Biochemist: The target is an acyl-CoA thioesterase from Alcaligenaceae, or possibly one domain of it, and the binder is a 69-residue minibinder.

Target sequence: MDLQSMLNEQAQAGTGGSFRFEMPVRWGDHDSLDHVNNTVYFRFMEETRVHCARACGIGGPETTRNIVLANVSCTFLRPIHWPAIVLIEKRLLKVGRSSVEFEIEISVKGEEGLCARAHTVVVGIDRETGRSSPWSQTELEGMAKVFAAPEA

Starting binder: SDALERIRAFLARFGEMTEFEIIEEWADIVREARRGGSVTRDDMREMRGQRSLYEALEFMAEVLERRAQ

This is the structural model for those sequences.
């Protein structure tokens, strides 16, 4: 079974790994309505995306690939209030030919319950051609290091 | 109380801390105070309505000092 098929089977079965990230809510992130502004949730996801890509070895200085956010949606379940440390958990949903789909869950450290659930799609663009292209074996190996099921 | 002692220790170090460190520790302090009942939702809303981070921290320190009496 190739890596792409393995990752997709584990994603469908819910047995894959995840990427976890945490970061603080800054003083300026809340607005006059006493909540973290909804646009700030996208900053949380962007910070996580950069770190996750680096962990996978995709889109870094050693590659010729740009990662483009093709789609993002977010369901806001519960407000976030300063002060807080935000916990972001990112799970693989599907590895396409030149795309990856993720589910993202956002919560607050030390509090129960989910604050938001998001879905994102990223596309890999070959920097030289400006066009999408299939994920390389090296890139799939990088994804597996982060998102494959932990070895027992 | 433990919350008041923790806040006093925190404020003594405040000038040496980064914003990230301040927020991380303050979140824990506030969570504990909320769980213990010494800080209300209205207190938290008023804290967040202050003009600055520093004034927000000072506001909450006053609330906890007053209620420890």

Where on the target does it sit?

Structural biologist: Mostly against two stretches, Met23 to Asp34 and His81 to Ile85, with Lys109 and Gly110 alongside. Much of this site is loop, and the binder meets it with helices 2, 3 and 4. Every structure and change in binding here is computed, not measured.

Biochemist: Each trial alters the current lead, meaning the best design so far. Does the first, Ile23→Val/Glu24→Ile, raise, lower or preserve binding?

Structural biologist: It is predicted to lower it. In helix 2, Ile23 lies against the target's Pro24 and Trp82 through Ile85, and the binder's Glu24 also touches Ile85. The variant cannot be placed reliably, so the cause is unclear. The starting design stays.

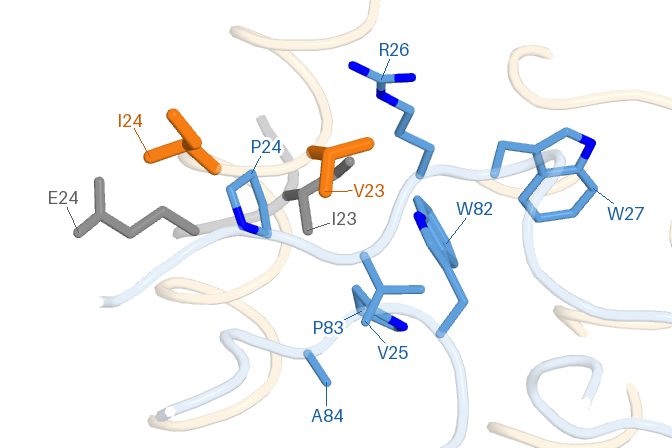
Ile23→Val/Glu24→Ile near the target's Pro24, Trp82 and Pro83, with old side chains gray, new ones orange and target residues blue. Only one of the repeated predictions is pictured each time, with dashes for its possible hydrogen bonds; only those that persist from model to model count as bonds in the text.

Biochemist: Does Ile23→Val/Arg48→Leu/Ala56→Ser do anything to binding?

Structural biologist: Yes, it weakens predicted binding and is dropped. Arg48, in helix 3, forms a salt bridge with the target's Asp34 and hydrogen-bonds to its Trp82 backbone. A leucine side chain can do neither, while serine puts a polar group where Ala56 meets the target's Trp27. Either could matter, but there is no dependable pose to check.

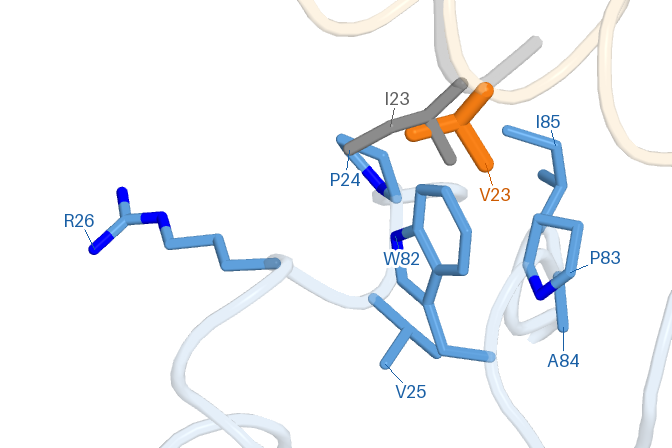
Ile23→Val beside the target's Pro24, Trp82 and Ile85.

Biochemist: Weaker or stronger with Arg45→His/Arg48→Glu/Ser52→Asn?

Structural biologist: Weaker, the prediction says, so nothing is kept. Both arginines touch the target's Asp34, while the loop residue Ser52 only grazes the target's Trp27. Glutamate could turn attraction to Asp34 into repulsion, though the variant's placement is uncertain.

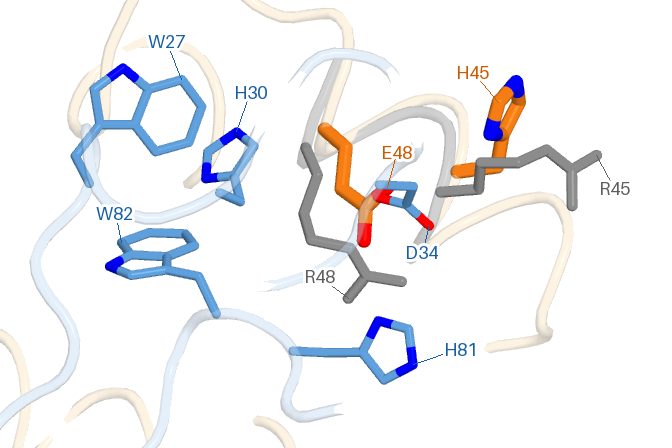
Arg48→Glu/Arg45→His, laid onto the earlier design's pose, near the target's His30, Asp34 and Trp82.

Biochemist: With Met17→Leu/Leu53→Met, does the binder become less sticky?

Structural biologist: No, it is modelled as stickier and becomes the current lead. Loop position 17 has no persistent target contact either way. In helix 4, Met53 rests on the target's Trp27 and Trp82, as leucine does. Flexible methionine may fit those rings better, but neither swap is tested alone.

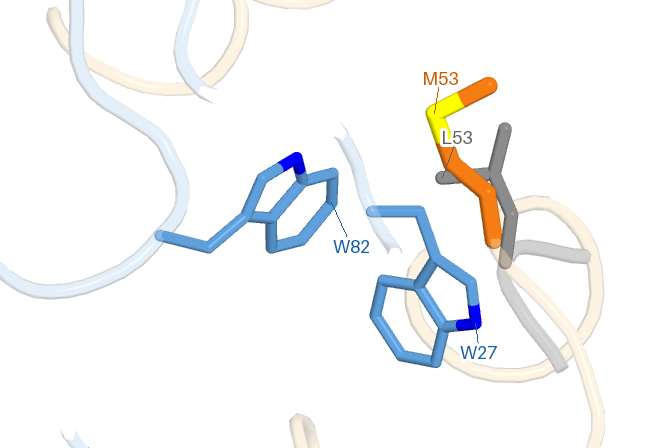
Leu53→Met with the target's Trp27 and Trp82.

Biochemist: Would Trp26→Leu compromise the binder's hold?

Structural biologist: Unlikely; the hold is expected to tighten, and the swap is kept. Leucine retains this helix 2 position's contacts with the target's Trp82 and Pro83. The binder's Glu19 gains a hydrogen bond to the target's Trp27 backbone, although binder Ile23 leaves target Ile85 and binder Glu24 nears the target's like-charged Glu22. A smaller side chain may let the helix settle more comfortably.

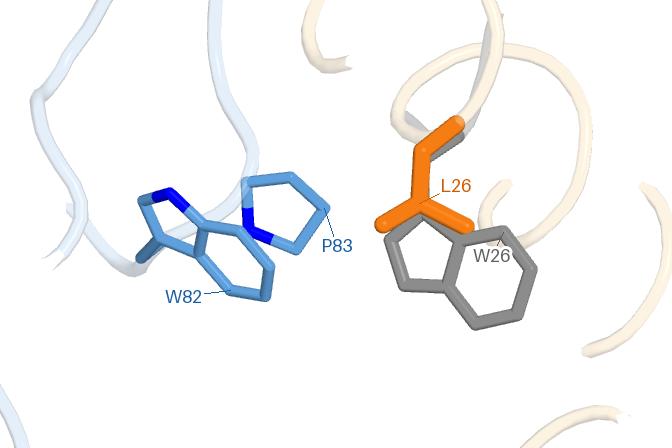
Trp26→Leu against the target's Trp82 and Pro83.

Biochemist: Does Phe20→His/Val30→Pro/Gln50→Glu raise, lower or preserve binding?

Structural biologist: It lowers predicted binding sharply and is discarded. In the current lead, Phe20 covers the target's Met23, Pro24 and Ile85. The binder's Val30 meets target Pro83, and its Gln50 just brushes target Trp27. Proline lacks the backbone amide hydrogen a helix uses, so it may distort helix 2, but with no trustworthy pose the blame stays open.

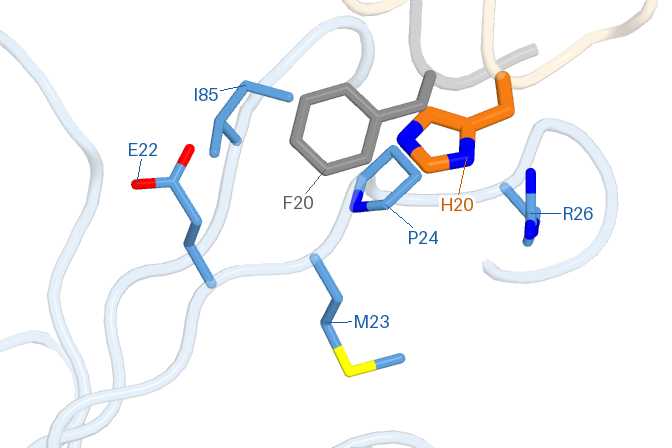
Phe20→His near the target's Met23, Pro24 and Ile85.

Biochemist: Does Phe20→Asp/Ile23→Val change binding at all?

Structural biologist: Yes, it strengthens it in the prediction, and both swaps carry forward. Asp20 gives up the target's Met23 and Ile85, keeps Pro24 and gains a salt bridge with its Arg26. The binder's Val23 still meets target Pro24 and Trp82 but no longer Pro83 or Ala84. The new charge pair plausibly outweighs the lost packing, though the two swaps aren't separated.

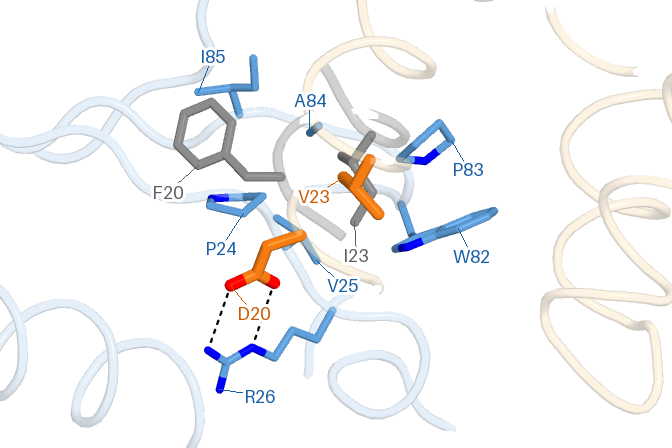
Phe20→Asp/Ile23→Val with the target's Pro24, Arg26 and Trp82.

Biochemist: Is the binder weaker or stronger with Leu26→Ile/Arg51→Val/Ser52→Trp?

Structural biologist: Far weaker, as computed, so the current lead stands. Ile26 keeps the target's Pro83 but loses Trp82, and the binder's Arg48 loses a backbone hydrogen bond to target His30. Loop positions 51 and 52 hardly reach the target's Trp27 before or after. Isoleucine branches closer to the backbone than leucine, which may spoil the fit.

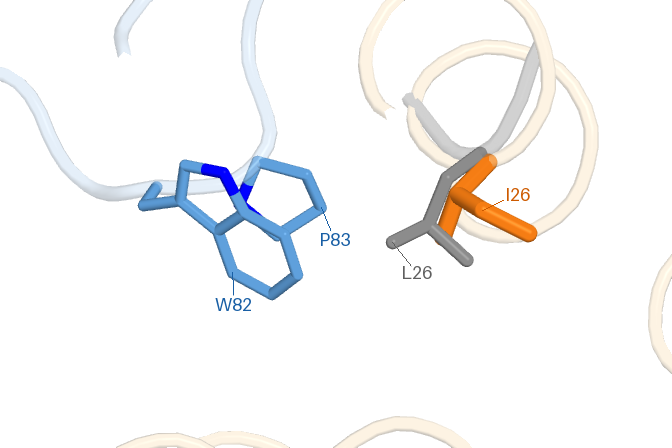
Leu26→Ile beside the target's Trp82 and Pro83.

Biochemist: Would Glu24→Ile alone loosen the hold?

Structural biologist: Probably not; the predicted hold is about the same, and the swap isn't adopted. Either side chain touches the target's Pro24, and the binder's Val23 picks up target Pro83. This variant contains both swaps from the first trial, so their effect seems to depend on the surrounding sequence.

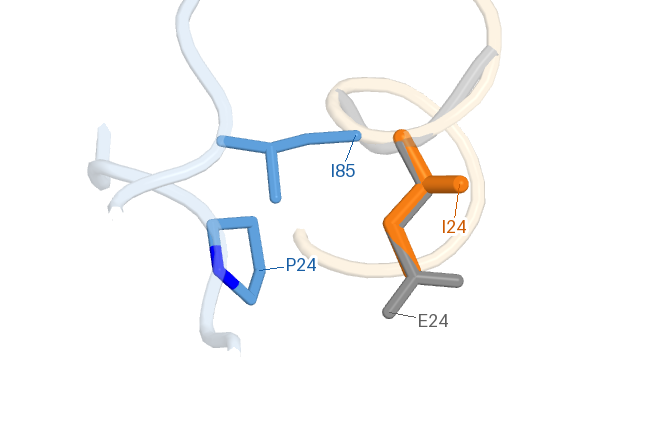
Glu24→Ile with the target's Pro24 and Ile85.

Biochemist: Is binding raised, lowered or preserved by Ala9→Arg?

Structural biologist: Preserved, by prediction. Position 9 is in helix 1, and neither residue there makes lasting contact with the target. The current lead is unchanged.

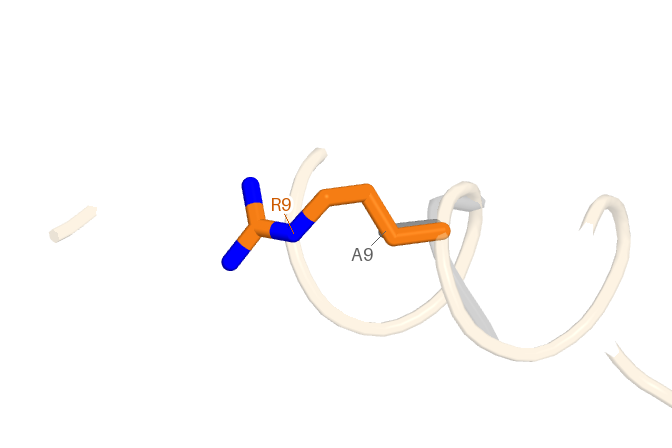
Ala9→Arg, with no target residue close enough to draw.

Biochemist: Does Ala27→Asp/Met47→Phe have any effect on binding?

Structural biologist: Yes, computed binding weakens greatly, and neither is kept. Asp27, in helix 2, sits against the target's Ala84 and Ile85, as alanine does. Phe47, in helix 3, keeps target Trp82 and adds Pro83, while the binder's Arg31 loses target Gly110. Pressing a charge against nonpolar residues is probably costly, though the bulky ring could contribute too.

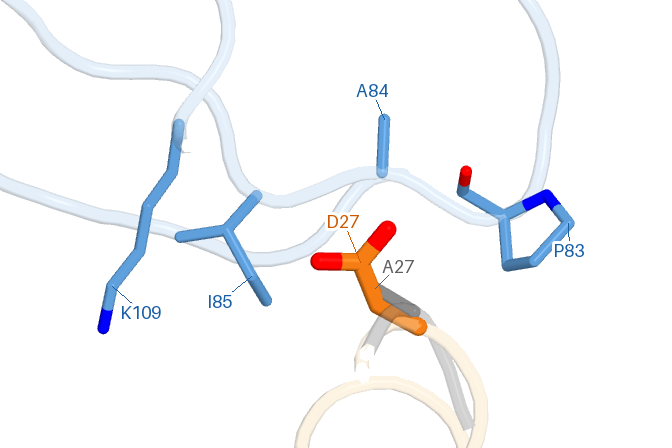
Ala27→Asp near the target's Pro83, Ala84 and Ile85.

Biochemist: Weaker or stronger with Ala27→Asn/Val30→His/Arg45→Lys?

Structural biologist: Much weaker in the model, so it is set aside. Asn27 keeps the target's Ile85 but loses Ala84. The binder's His30 stays on target Pro83, and position 45 still only skims target Asp34. A new salt bridge from binder Arg31 to target Glu111 doesn't rescue it. I suspect the larger, polar residues at 27 and 30 suit this nonpolar patch poorly.

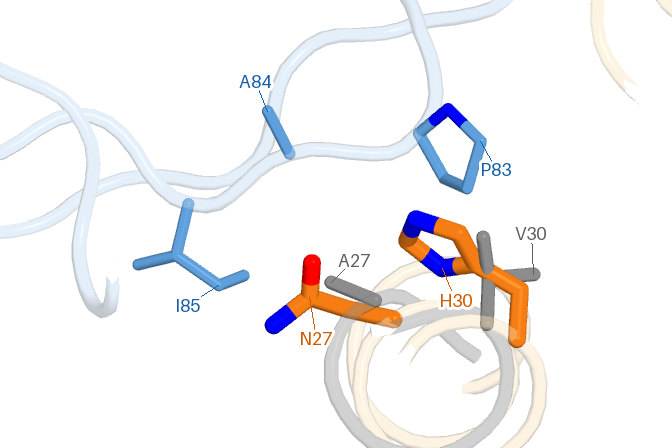
Ala27→Asn/Val30→His beside the target's Pro83, Ala84 and Ile85.

Biochemist: Does Ala27→Met/Arg31→Ile make the binder less sticky?

Structural biologist: Yes, it is predicted to be far less sticky, and the current lead remains. Met27 adds the target's Pro83 to Ala84 and Ile85, but the binder's Val30 loses Pro83. Arg31 rests on target Gly110, which isoleucine scarcely reaches. Methionine is nonpolar, so size may be the shared problem at 27, although every swap there comes with others.

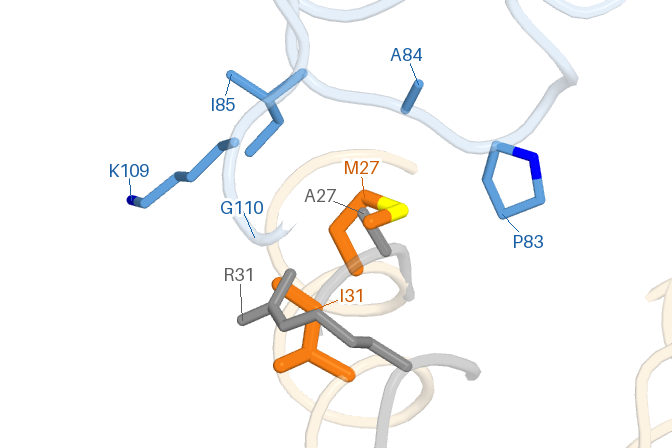
Ala27→Met/Arg31→Ile with the target's Pro83, Ala84, Ile85 and Gly110.

Biochemist: Would Tyr54→Arg/Arg67→Ala compromise the hold?

Structural biologist: Unlikely; the modelled hold stays about level, and the pair is left out. Neither helix 4 position engages the target steadily, before or after. The binder's Met47 gains contact with target Pro83, without evident benefit.

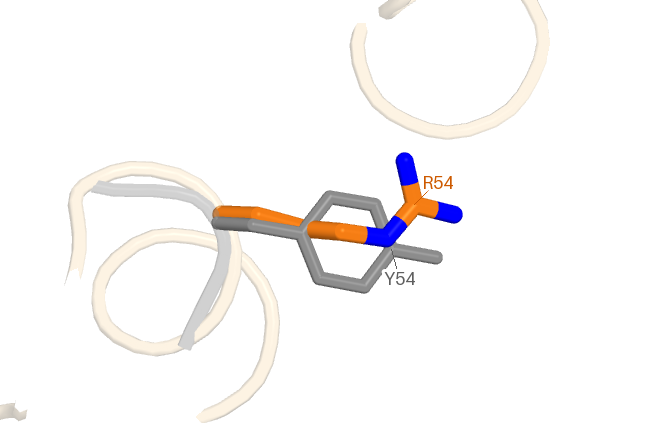
Tyr54→Arg, with no target residue near enough to show.

Biochemist: Does Glu19→Lys raise, lower or preserve binding?

Structural biologist: It lowers predicted binding greatly, so glutamate stays. Glu19, in helix 2, lies against the target's Arg26 and hydrogen-bonds to its Trp27 backbone, whereas lysine makes no stable contact. This single swap isolates the position. Lysine cannot accept a hydrogen bond as glutamate does, and the arginine probably repels it.

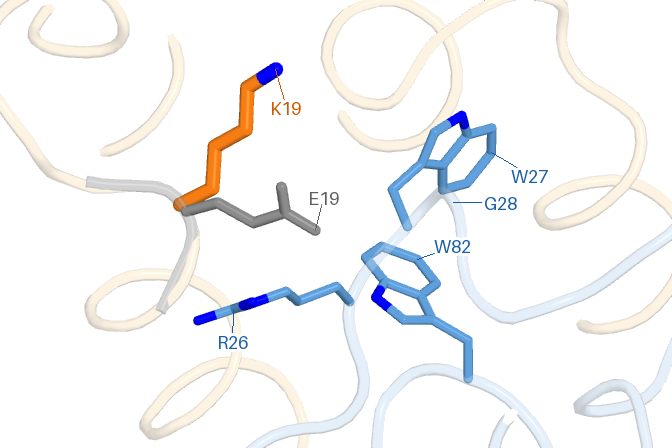
Glu19→Lys near the target's Arg26, Trp27 and Gly28.

Biochemist: And does Glu19→Lys/Leu26→Thr/Arg45→Ile do anything to binding?

Structural biologist: Yes, computed binding is much weaker, and the variant is rejected. No reliable pose emerges. Losing Glu19 could be enough, given the previous trial. Threonine also offers less nonpolar surface to the target's Trp82 and Pro83, while the binder's Arg45 has little contact to lose.

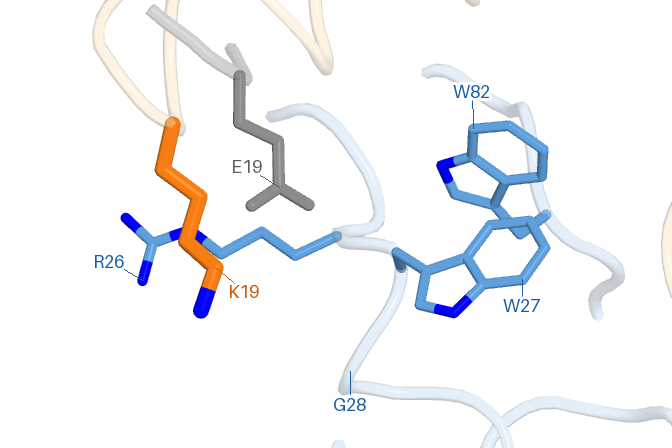
Glu19→Lys with the target's Arg26, Trp27 and Trp82.

Biochemist: Weaker or stronger with Phe10→Leu/Glu24→Ile/Arg31→Gln?

Structural biologist: Stronger, by prediction, making this the current lead. Gln31 trades packing against the target's Gly110 for a hydrogen bond to its Lys109 backbone. The binder's Ile24 reaches target Ile85 as well as Pro24, and binder Val23, Ala27 and Met47 all gain target Pro83. Position 10 has no steady contact either way. Since Glu24→Ile alone is neutral, the gain probably needs at least one of the other swaps.

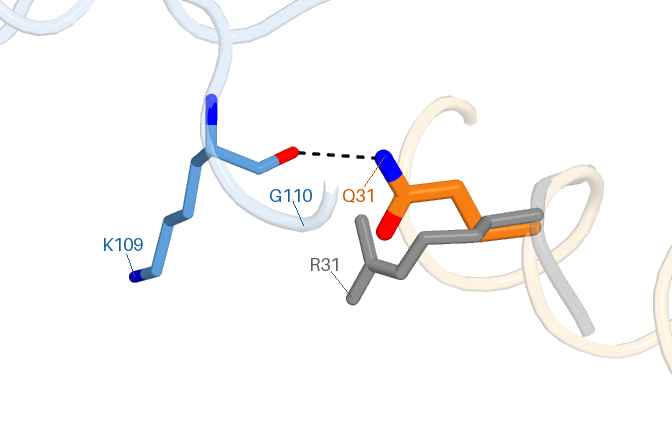
Arg31→Gln beside the target's Lys109 and Gly110.

Biochemist: With Ala3→Pro/Arg6→Ala/Glu55→Asp, does the binder become less sticky?

Structural biologist: No, it is expected to be about equally sticky, and the swaps aren't retained. Positions 3 and 6 in helix 1, and 55 in helix 4, lack consistent target contacts in both versions.

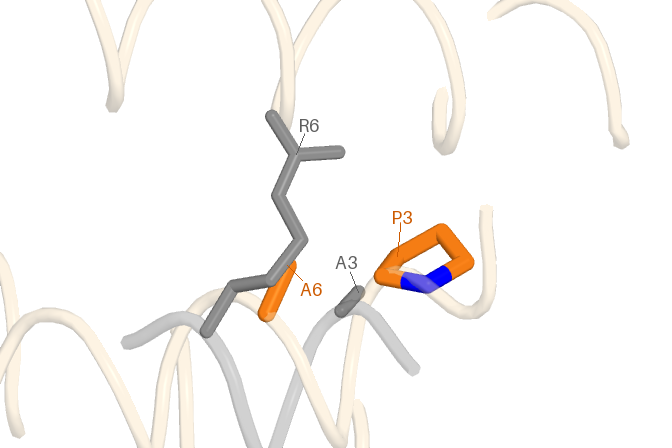
Ala3→Pro/Arg6→Ala, with no target residue within drawing range.

Biochemist: Which design comes out best overall?

Structural biologist: The one carrying Phe10→Leu/Met17→Leu/Phe20→Asp/Ile23→Val/Glu24→Ile/Trp26→Leu/Arg31→Gln/Leu53→Met. It is predicted to bind far better than the start, and its interface is modelled with confidence.

Final binder: SDALERIRALLARFGELTEDEIVIELADIVQEARRGGSVTRDDMREMRGQRSMYEALEFMAEVLERRAQ

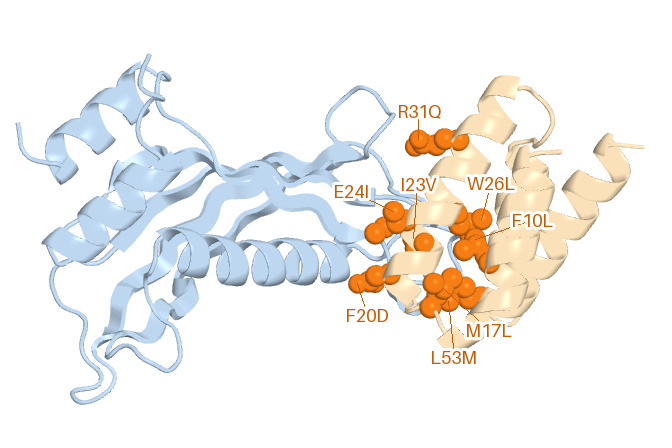
The whole final complex, with the target pale blue, the binder pale orange and side chains that differ from the start as orange spheres.

Biochemist: So what does this target want from a binder?

Structural biologist: The predictions favor nonpolar side chains of modest size over the target's Pro24, Trp27 and Trp82 through Ile85. The binder supplies Val23, Ile24, Leu26, Ala27 and Val30 from helix 2, supported by Met47, Met53 and Ala56. Around that patch, they favor matched polar groups: acidic Glu19 and Asp20 by the target's Arg26, a basic Arg48 by the target's Asp34, and Gln31 hydrogen-bonding to the target's Lys109 backbone.

Single swaps make the clearest case, for leucine over tryptophan at binder position 26 and glutamate over lysine at 19. Less certainly, because those swaps come in groups, the predictions argue against enlarging Ala27, putting isoleucine or threonine at 26, placing proline or histidine at 30, or replacing Arg48. Trials confined to positions off the interface bring no predicted gain.